The target is the ribonuclease toxin immunity protein CdiI from Roseateles chitosanitabidus.

Target sequence: MQIFPNVDSRVDEDWIVKEFFNYISEEDFVGCLSSIVNRDGCVLDEEYCLFPDLSPDGDFVGVKVGTFGNERIYSEAEFLVFLRAACGRYSEKHPEATVVISGLLSSMPWDASPGGLRSSCEF

Starting minibinder sequence: MSLREVFREIVREELEEVKRERLISARDLFRRAEEVHRRLLEIVRERGELSERGERLAEYYAYKFFEAALSGDPEEIEEEQ

Computed backbone of the complex, before any changes:
Amino acid sequence: MQIFPNVDSRVDEDWIVKEFFNYISEEDFVGCLSSIVNRDGCVLDEEYCLFPDLSPDGDFVGVKVGTFGNERIYSEAEFLVFLRAACGRYSEKHPEATVVISGLLSSMPWDASPGGLRSSCEF
Amino acid sequence: MSLREVFREIVREELEEVKRERLISARDLFRRAEEVHRRLLEIVRERGELSERGERLAEYYAYKFFEAALSGDPEEIEEEQ
């Protein structure tokens, strides 16, 4: 069973990010996760996760997620909700990956403030 | 060969390489797109076609490389005439 079951693109607003995580969980979840948490983004077949500084048209804020030619921009806070859910569900199905996934999440350099507080917290 | 045909061939070859790897970080893909752009600009210089149009064409095909890598549709680089 997929980690986000019963995704219906006609009614689920978040179908793109769910399909992205479903795909990478079947192909190479840990490899993609490592690249994502280090903010290197991920491209696997027709699936991708981009940050603004890694896109030629990077005038967006947040995380751009794509699946089979469909894309949506999520805030970092929204994306992290789905990322943590995907990690939890993947770990349930693959207990042997739990330590690696926990390590990646704990080392994640994503401490940019939700709501754009980055510039006000220099010290 | 025309500049367009040379650019298409180069982009097609680079796209095939990316697709053989399957998994690539977006940072590495962006870096490859920058290298494609530099390679196309060098061809513009070597042909004595240094013009705003030649430079725009090089940028266009580097961007098409990046887009085709994301969509998985190699026909995107073949569509323009």
């Amino acid at each position: 069973m997929q980690i986000f079951p019963n995704v219906d693109s006609r009614v689920d607003e978040d179908w793109i990010v769910k399909e992205f995580f479903n795909y990478i969980s079947e192909e190479d979840f840990v490899g993609c996760l490592s690249s994502i948490v280090n903010r290197d983004g991920c491209v696997l077949d027709e699936e991708y996760c981009l940050f603004p500084d890694l896109s030629p048209d990077g005038d967006f804020v947040g995380v751009k997620v794509g699946t089979f030619g469909n894309e949506r921009i999520y805030s970092e806070a929204e994306f992290l909700v789905f990322l943590r859910a995907a990690c939890g569900r993947y770990s349930e199905k693959h207990p042997e990956a739990t330590v690696v996934i926990s390590g990646l999440l704990s080392s994640m350099p994503w401490d940019a403030s939700p709501g754009g507080l980055r510039s006000s917290c220099e010290f | 060969m025309s500049l367009r045909e040379v650019f298409r061939e180069i982009v097609r070859e680079e796209l095939e390489e990316v697709k053989r790897e399957r998994l690539i970080s977006a940072r590495d893909l962006f870096r490859r797109a920058e290298e494609v752009h530099r390679r196309l600009l060098e061809i513009v210089r070597e042909r004595g076609e240094l013009s705003e149009r030649g430079e725009r064409l090089a940028e266009y095909y580097a961007y098409k490389f990046f887009e085709a890598a994301l969509s998985g549709d190699p026909e995107e680089i073949e569509e323009e005439q």

All structures and effects described here are computational predictions, and none has been confirmed by experiment.

## Round 1: A33G

A33G, in the binder's second helix, is predicted to weaken binding, and the starting design remains the parent sequence. Neither alanine nor glycine keeps a consistent contact with the target, so the interface does not explain the result. Glycine's flexibility may destabilize the helix.

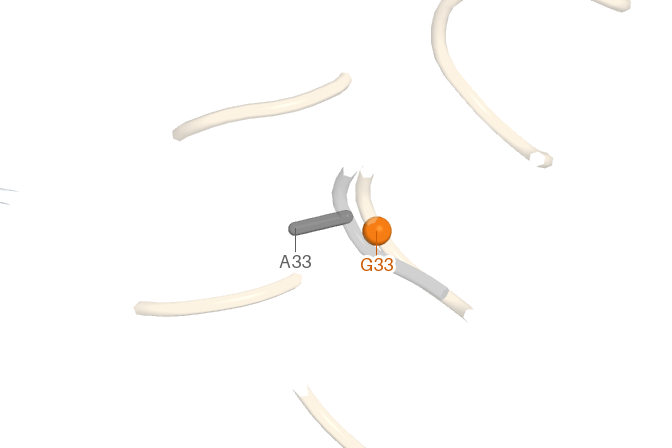
A33G, with no target residue near enough to draw; close-ups show the old side chain in gray, the new one in orange and target residues in blue. The close-ups each come from a single predicted structure, whose polar contacts are dashed; the text goes by what most predictions agree on, which may be fewer bonds.

## Round 2: R22Q

R22Q, in the loop between the binder's first and second helices, is expected to reduce affinity and is discarded. Arg22 forms salt bridges with target Glu27 and Asp45, rests against Leu44 and shares a backbone hydrogen bond with Asp45. Glutamine retains none of these, and nearby binder residues Leu23, Ile24 and Ser25 also lose packing. The positive charge probably anchors the loop to this acidic patch.

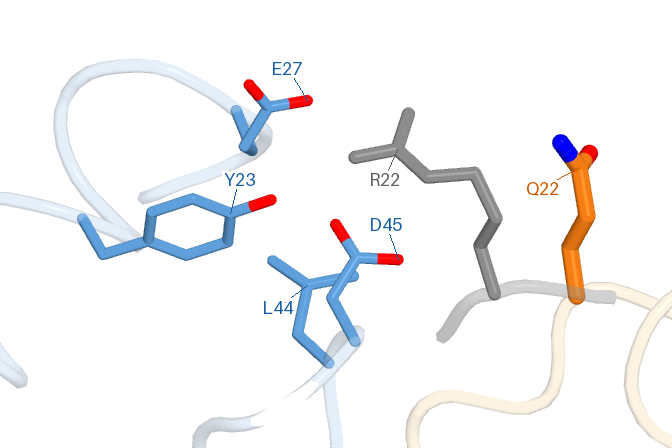
R22Q with target Tyr23, Glu27, Leu44 and Asp45.

## Round 3: L23R

L23R, in the same loop, leaves predicted binding about the same and is not adopted. Arginine preserves the leucine's contacts with target Gly31 and Leu44 and adds packing and a salt bridge with Asp28, while binder Arg22 loses contact with Leu44. The long aliphatic portion of arginine appears to substitute for leucine, with no net benefit from the charge pair.

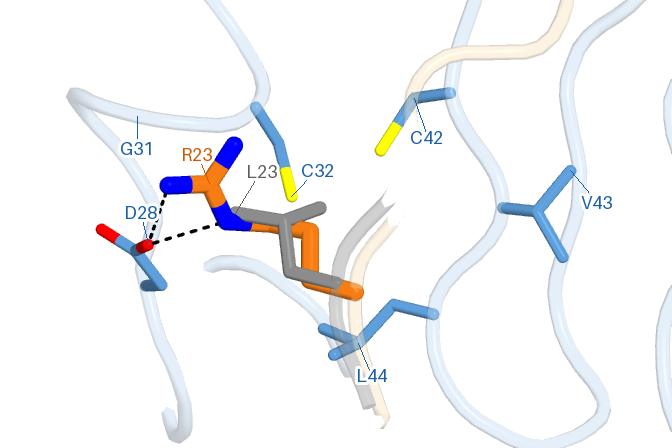
L23R with target Asp28, Gly31, Cys32 and Leu44.

## Round 4: F66W

F66W, in the binder's third helix, is roughly neutral in the calculation, so the parent sequence stands. Tryptophan lies against target Leu50, Ser55 and Pro56, as phenylalanine does, while binder Arg22, Ala26 and Arg27 give up some contact. This surface seems to accept either aromatic side chain without rewarding the larger one.

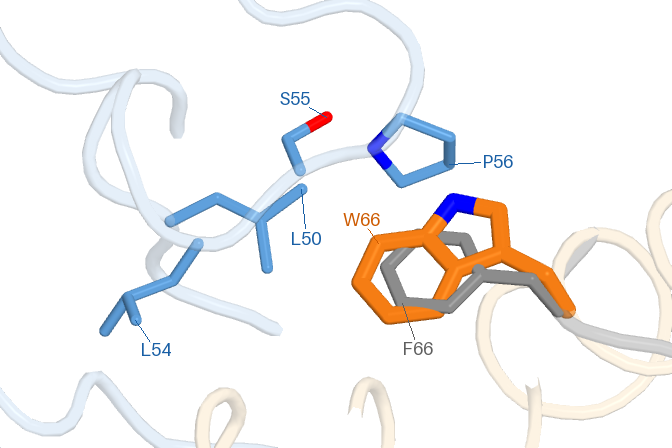
F66W with target Leu50, Leu54, Ser55 and Pro56.

## Round 5: A26E

A26E, at the start of the binder's second helix, is disfavored by the calculation and is dropped. Ala26 sits against target Gly41 and Leu54 and makes a backbone hydrogen bond with Asp40. Glutamate keeps these, reaches target Leu50 and adds hydrogen bonds with Gly41, Phe51 and Ser55. However, binder Phe30 separates from target Leu54 and Ser55. Crowding and the cost of partly burying a charge may outweigh the added bonds.

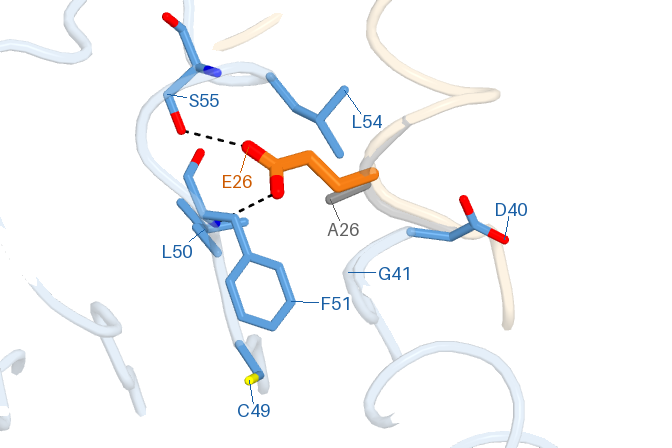
A26E with target Asp40, Gly41, Leu50, Phe51, Leu54 and Ser55.

## Round 6: S25A

S25A, in the binder loop just before the second helix, has little effect on expected affinity and is not retained. Serine lies against target Asp40, whereas alanine only grazes Ser35, Asp40 and Gly41. Nearby, binder Leu23 gains contact with target Asp28 and binder Arg22 loses it with target Leu44. The serine hydroxyl appears dispensable when its replacement is small and uncharged.

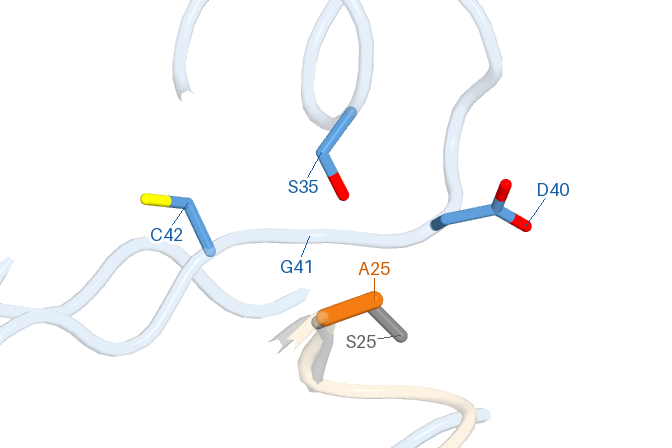
S25A with target Ser35, Asp40, Gly41 and Cys42.

## Round 7: L23A

The loop variant L23A is predicted to bind worse, and leucine stays. In place of leucine's packing against target Gly31 and Leu44, alanine makes only marginal contact with Val43 and Leu44. A new salt bridge between binder Arg27 and target Asp53 does not compensate. Given that arginine is tolerated, position 23 seems to need a side chain long enough to cover this surface.

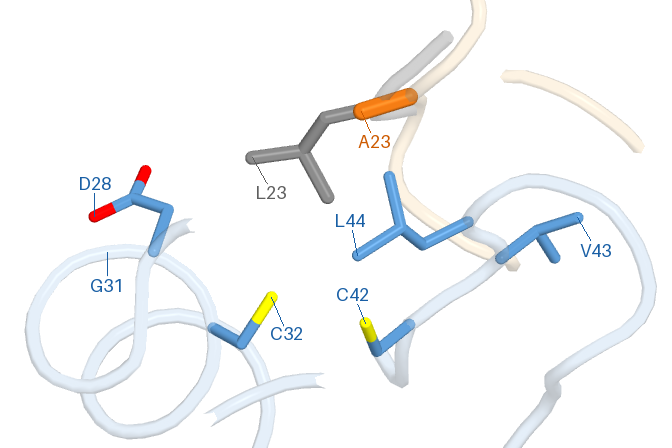
L23A with target Asp28, Gly31, Val43 and Leu44.

## Round 8: S25Y

The loop mutation S25Y is strongly disfavored by the calculation and is rejected. With serine, this position rests against target Asp40; with tyrosine, the binder cannot be placed reliably on the target, so its contacts cannot be interpreted. A plausible cause is that the ring does not fit where the binder and target backbones run close together.

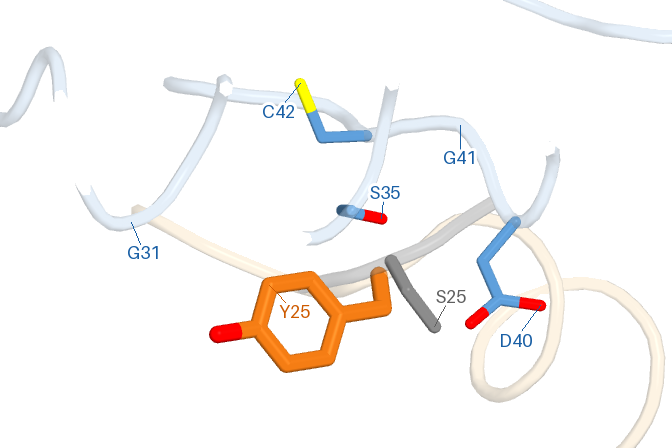
S25Y with target Gly31, Ser35, Asp40, Gly41 and Cys42.

## Round 9: F30L

F30L, in the binder's second helix, is predicted to strengthen binding, and the variant becomes the parent sequence. Phenylalanine touches target Leu54, Ser55 and Pro56, while leucine touches only Leu54. Binder Arg27 also gains a salt bridge with target Asp53. The smaller hydrophobic side chain may let the helix settle more comfortably. The salt bridge alone is an uncertain explanation, since it also appears with the disfavored L23A.

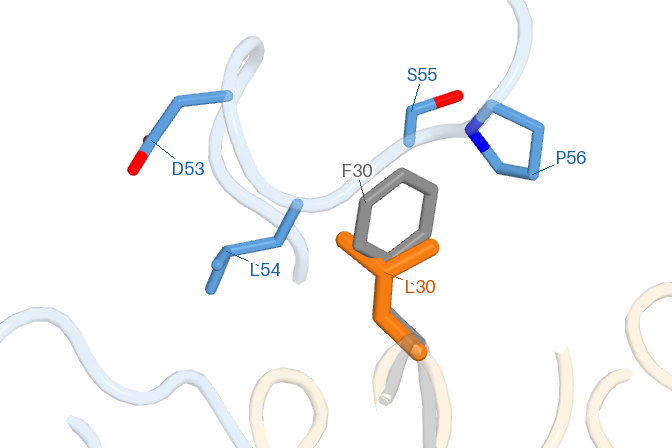
F30L with target Asp53, Leu54, Ser55 and Pro56.

## Round 10: E59R

E59R, in the binder's third helix, is expected to enhance affinity and joins F30L in the parent sequence. Glutamate has no persistent target contact, but arginine lies against Phe123, the last residue of the target. Binder Glu34 now also meets target Glu122 and Phe123 and forms a hydrogen bond with the Glu122 backbone. Arginine can stack on aromatic rings and complements nearby negative charge, so it plausibly draws the target's acidic tail into the interface.

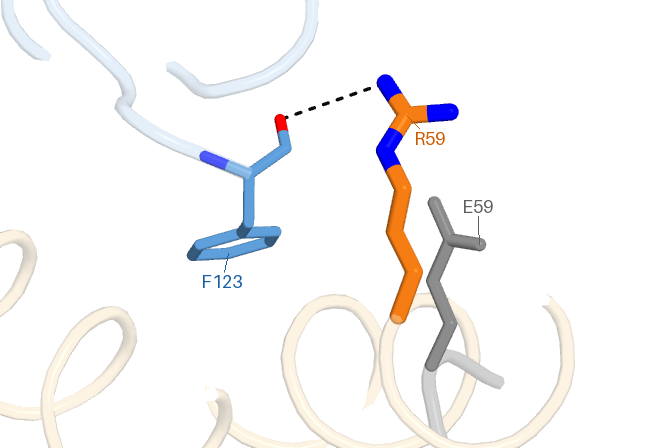
E59R with target Phe123.

## Round 11: A33G

A33G, now made in the second helix of the updated parent sequence, is predicted to weaken binding greatly and is discarded. In this background Ala33 touches target Phe123. Glycine loses that contact, and binder Glu34 loses its hydrogen bond and packing with target Glu122. The penalty is larger than in round 1, perhaps because the methyl group now supports the target's tail as well as the binder's helix.

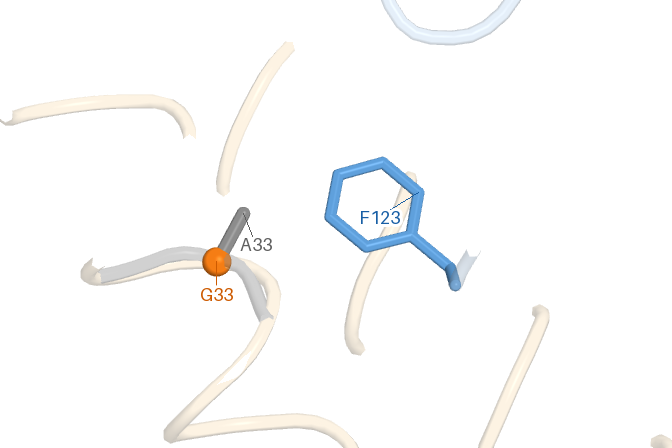
A33G with target Phe123.

## Round 12: E75A

E75A, in the loop after the binder's third helix, makes no appreciable difference to predicted affinity, and the parent sequence is unchanged. Neither residue engages the target consistently, which fits a position outside the interface whose charge matters little.

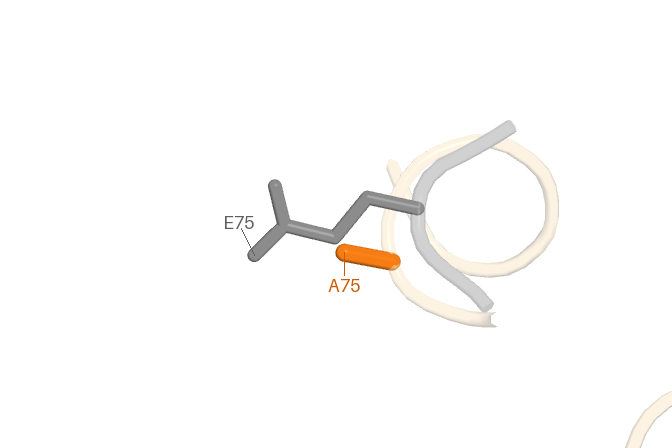
E75A, with no target residue near enough to draw.

## Round 13: R59M

With R59M in its third helix, the binder is predicted to bind worse, so arginine is kept. Methionine does not maintain arginine's contact with target Phe123. Binder Glu34 also loses its hydrogen bond to target Glu122, and binder Leu30 parts from target Pro56. Because neither methionine nor glutamate holds the tail, the benefit probably comes from arginine's charge or flat guanidinium group, beyond simply removing an acid.

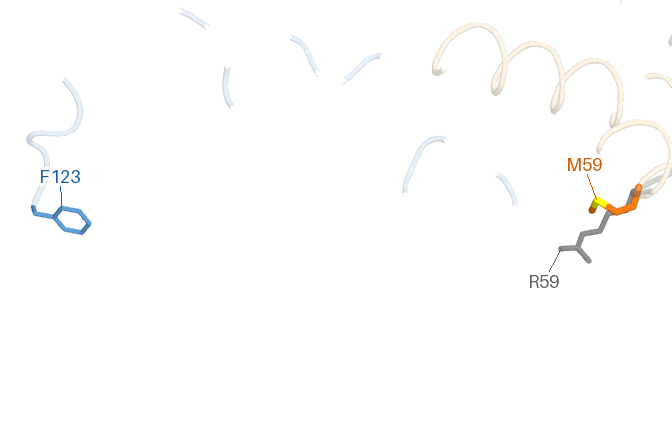
R59M with target Phe123.

## Round 14: L70I

The calculation disfavors L70I, late in the binder's third helix, and it is not carried forward. Leucine spans a hydrophobic patch formed by target Val43, Tyr48 and Leu50, whereas isoleucine reaches only Tyr48. Binder Glu34 also disengages from target Glu122. The side chains are equal in size, so shape is the likely cause: isoleucine branches nearer the backbone and covers the patch less well.

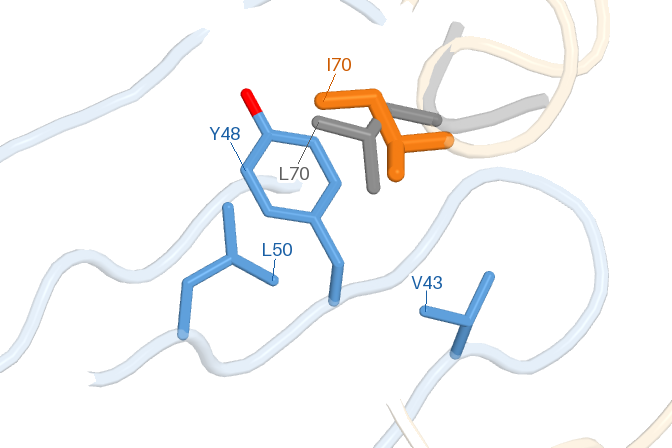
L70I with target Val43, Tyr48 and Leu50.

## Round 15: L30K

L30K, in the binder's second helix, is expected to reduce affinity and is set aside. In the current parent sequence, Leu30 contacts target Leu54, Pro56 and Cys121. Lysine keeps Leu54 and Cys121 and adds a hydrogen bond to the target's Asp53 backbone, but it loses Pro56, and binder Glu34 releases target Glu122. This largely nonpolar site appears to suit a compact hydrophobic residue better than a charged one.

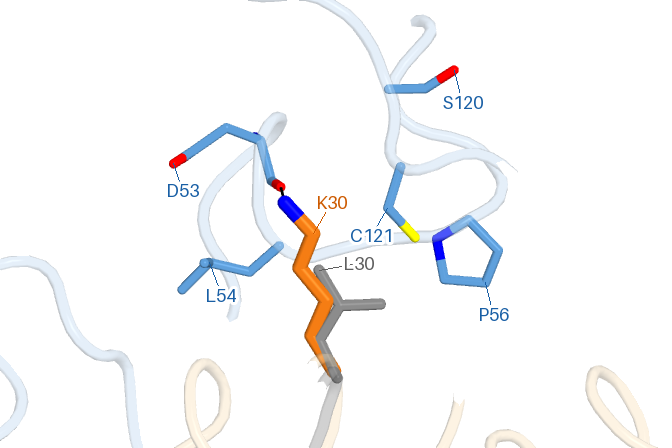
L30K with target Asp53, Leu54, Pro56 and Cys121.

## Round 16: A33K

A33K, one turn further along that helix, is predicted to weaken binding, and alanine is retained. Lysine loses alanine's contact with target Phe123 and finds no lasting replacement. Binder Leu30 separates from target Cys121, and the hydrogen bond from binder Glu34 to target Glu122 disappears. Taken with the glycine result, this suggests that Phe123 needs a small nonpolar surface to rest on.

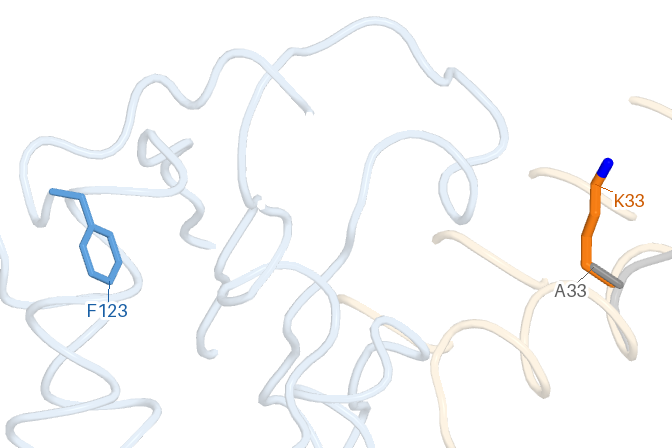
A33K with target Phe123.

## Round 17: G72A

G72A, in the loop just beyond the binder's third helix, is disfavored by the calculation, leaving the parent sequence as it is. Glycine only brushes target Glu46, and alanine makes fuller contact with it. Elsewhere, binder Tyr63 loses its hydrogen bond and packing with target Asp57, and binder Leu30 loses target Pro56. Glycine may permit a backbone turn that alanine strains, shifting the neighboring helices.

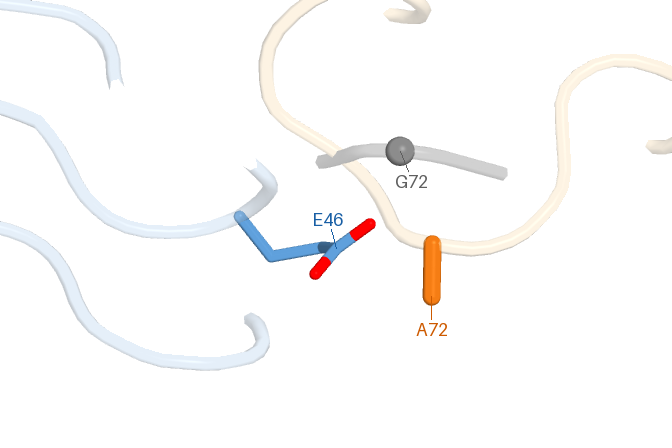
G72A with target Glu46.

## Round 18: E34P

E34P, within the binder's second helix, is expected to reduce affinity sharply and is rejected. Glu34 lies against target Glu122 and Phe123 and forms a hydrogen bond with the Glu122 backbone, despite the like charges. The proline variant yields no dependable binding arrangement. Proline cannot supply glutamate's side-chain interactions and lacks a backbone amide hydrogen, so it probably also distorts the helix.

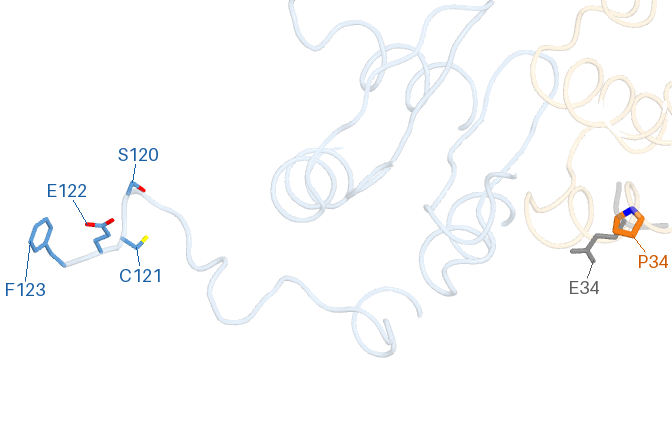
E34P with target Ser120, Cys121, Glu122 and Phe123.

## Round 19: S25D

The loop variant S25D is predicted to bind far worse and is not adopted. Serine sits against target Asp40, but with aspartate the binder's placement is too uncertain to assign contacts. Repulsion between the adjacent carboxylates is a reasonable inference. Together with the alanine and tyrosine results, this points to a site that tolerates neither bulk nor negative charge.

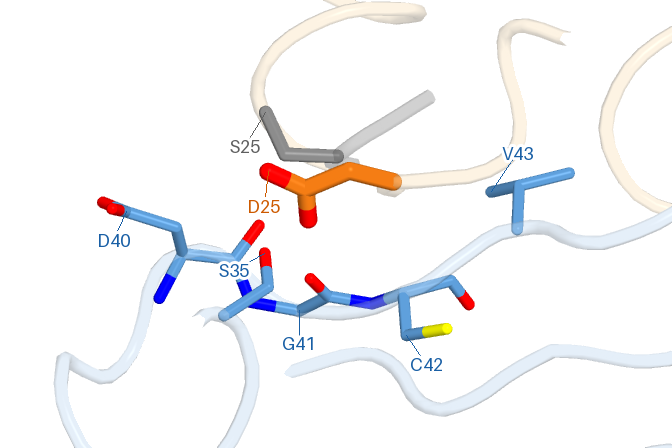
S25D overlaid on the parent sequence's pose, with target Ser35, Asp40, Gly41, Cys42 and Val43.

## Final design and target preferences

The best design carries F30L and E59R. It is predicted to bind far better than the starting design, and its interface is modelled with confidence.

Final sequence: MSLREVFREIVREELEEVKRERLISARDLLRRAEEVHRRLLEIVRERGELSERGERLARYYAYKFFEAALSGDPEEIEEEQ

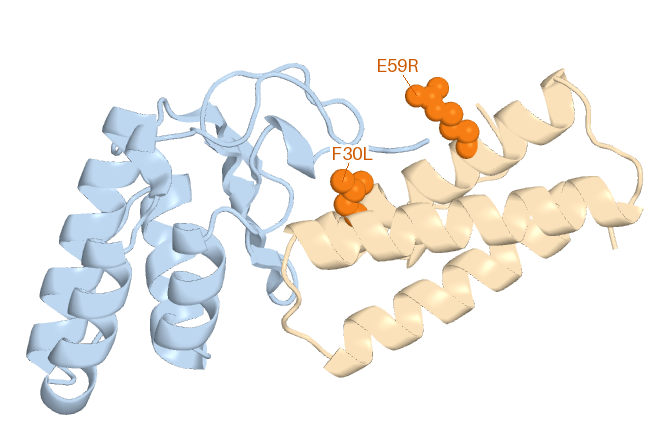
The final complex, with the target in pale blue, the binder in pale orange and the side chains changed by F30L and E59R as orange spheres.

The predictions favor a binder whose residues 22 to 27 form backbone hydrogen bonds with target Asp40, Val43 and Asp45, with a positive charge at each end. Binder Arg22 pairs with target Glu27 and Asp45, and binder Arg27 with target Asp40 and Asp53. Between them, the preference is for a long side chain at 23, a small uncharged one at 25 and alanine over glutamate at 26.

On the binder's helices, the predictions favor leucine at 30 against target Leu54 and Pro56, an aromatic ring at 66 over Leu50, Ser55 and Pro56, and leucine at 70 across Val43, Tyr48 and Leu50. Binder Arg59, Ala33 and Glu34 extend the interface to the target's tail around Phe123.

The changes to avoid, according to the calculation, are glutamine at 22, shortening at 23, bulk or negative charge at 25, glutamate at 26, lysine at 30 or 33, loss of arginine at 59 and isoleucine at 70. Backbone preferences also appear to count: glycine at 33 and proline at 34 are disfavored within the helix, while glycine is preferred to alanine in the loop at 72.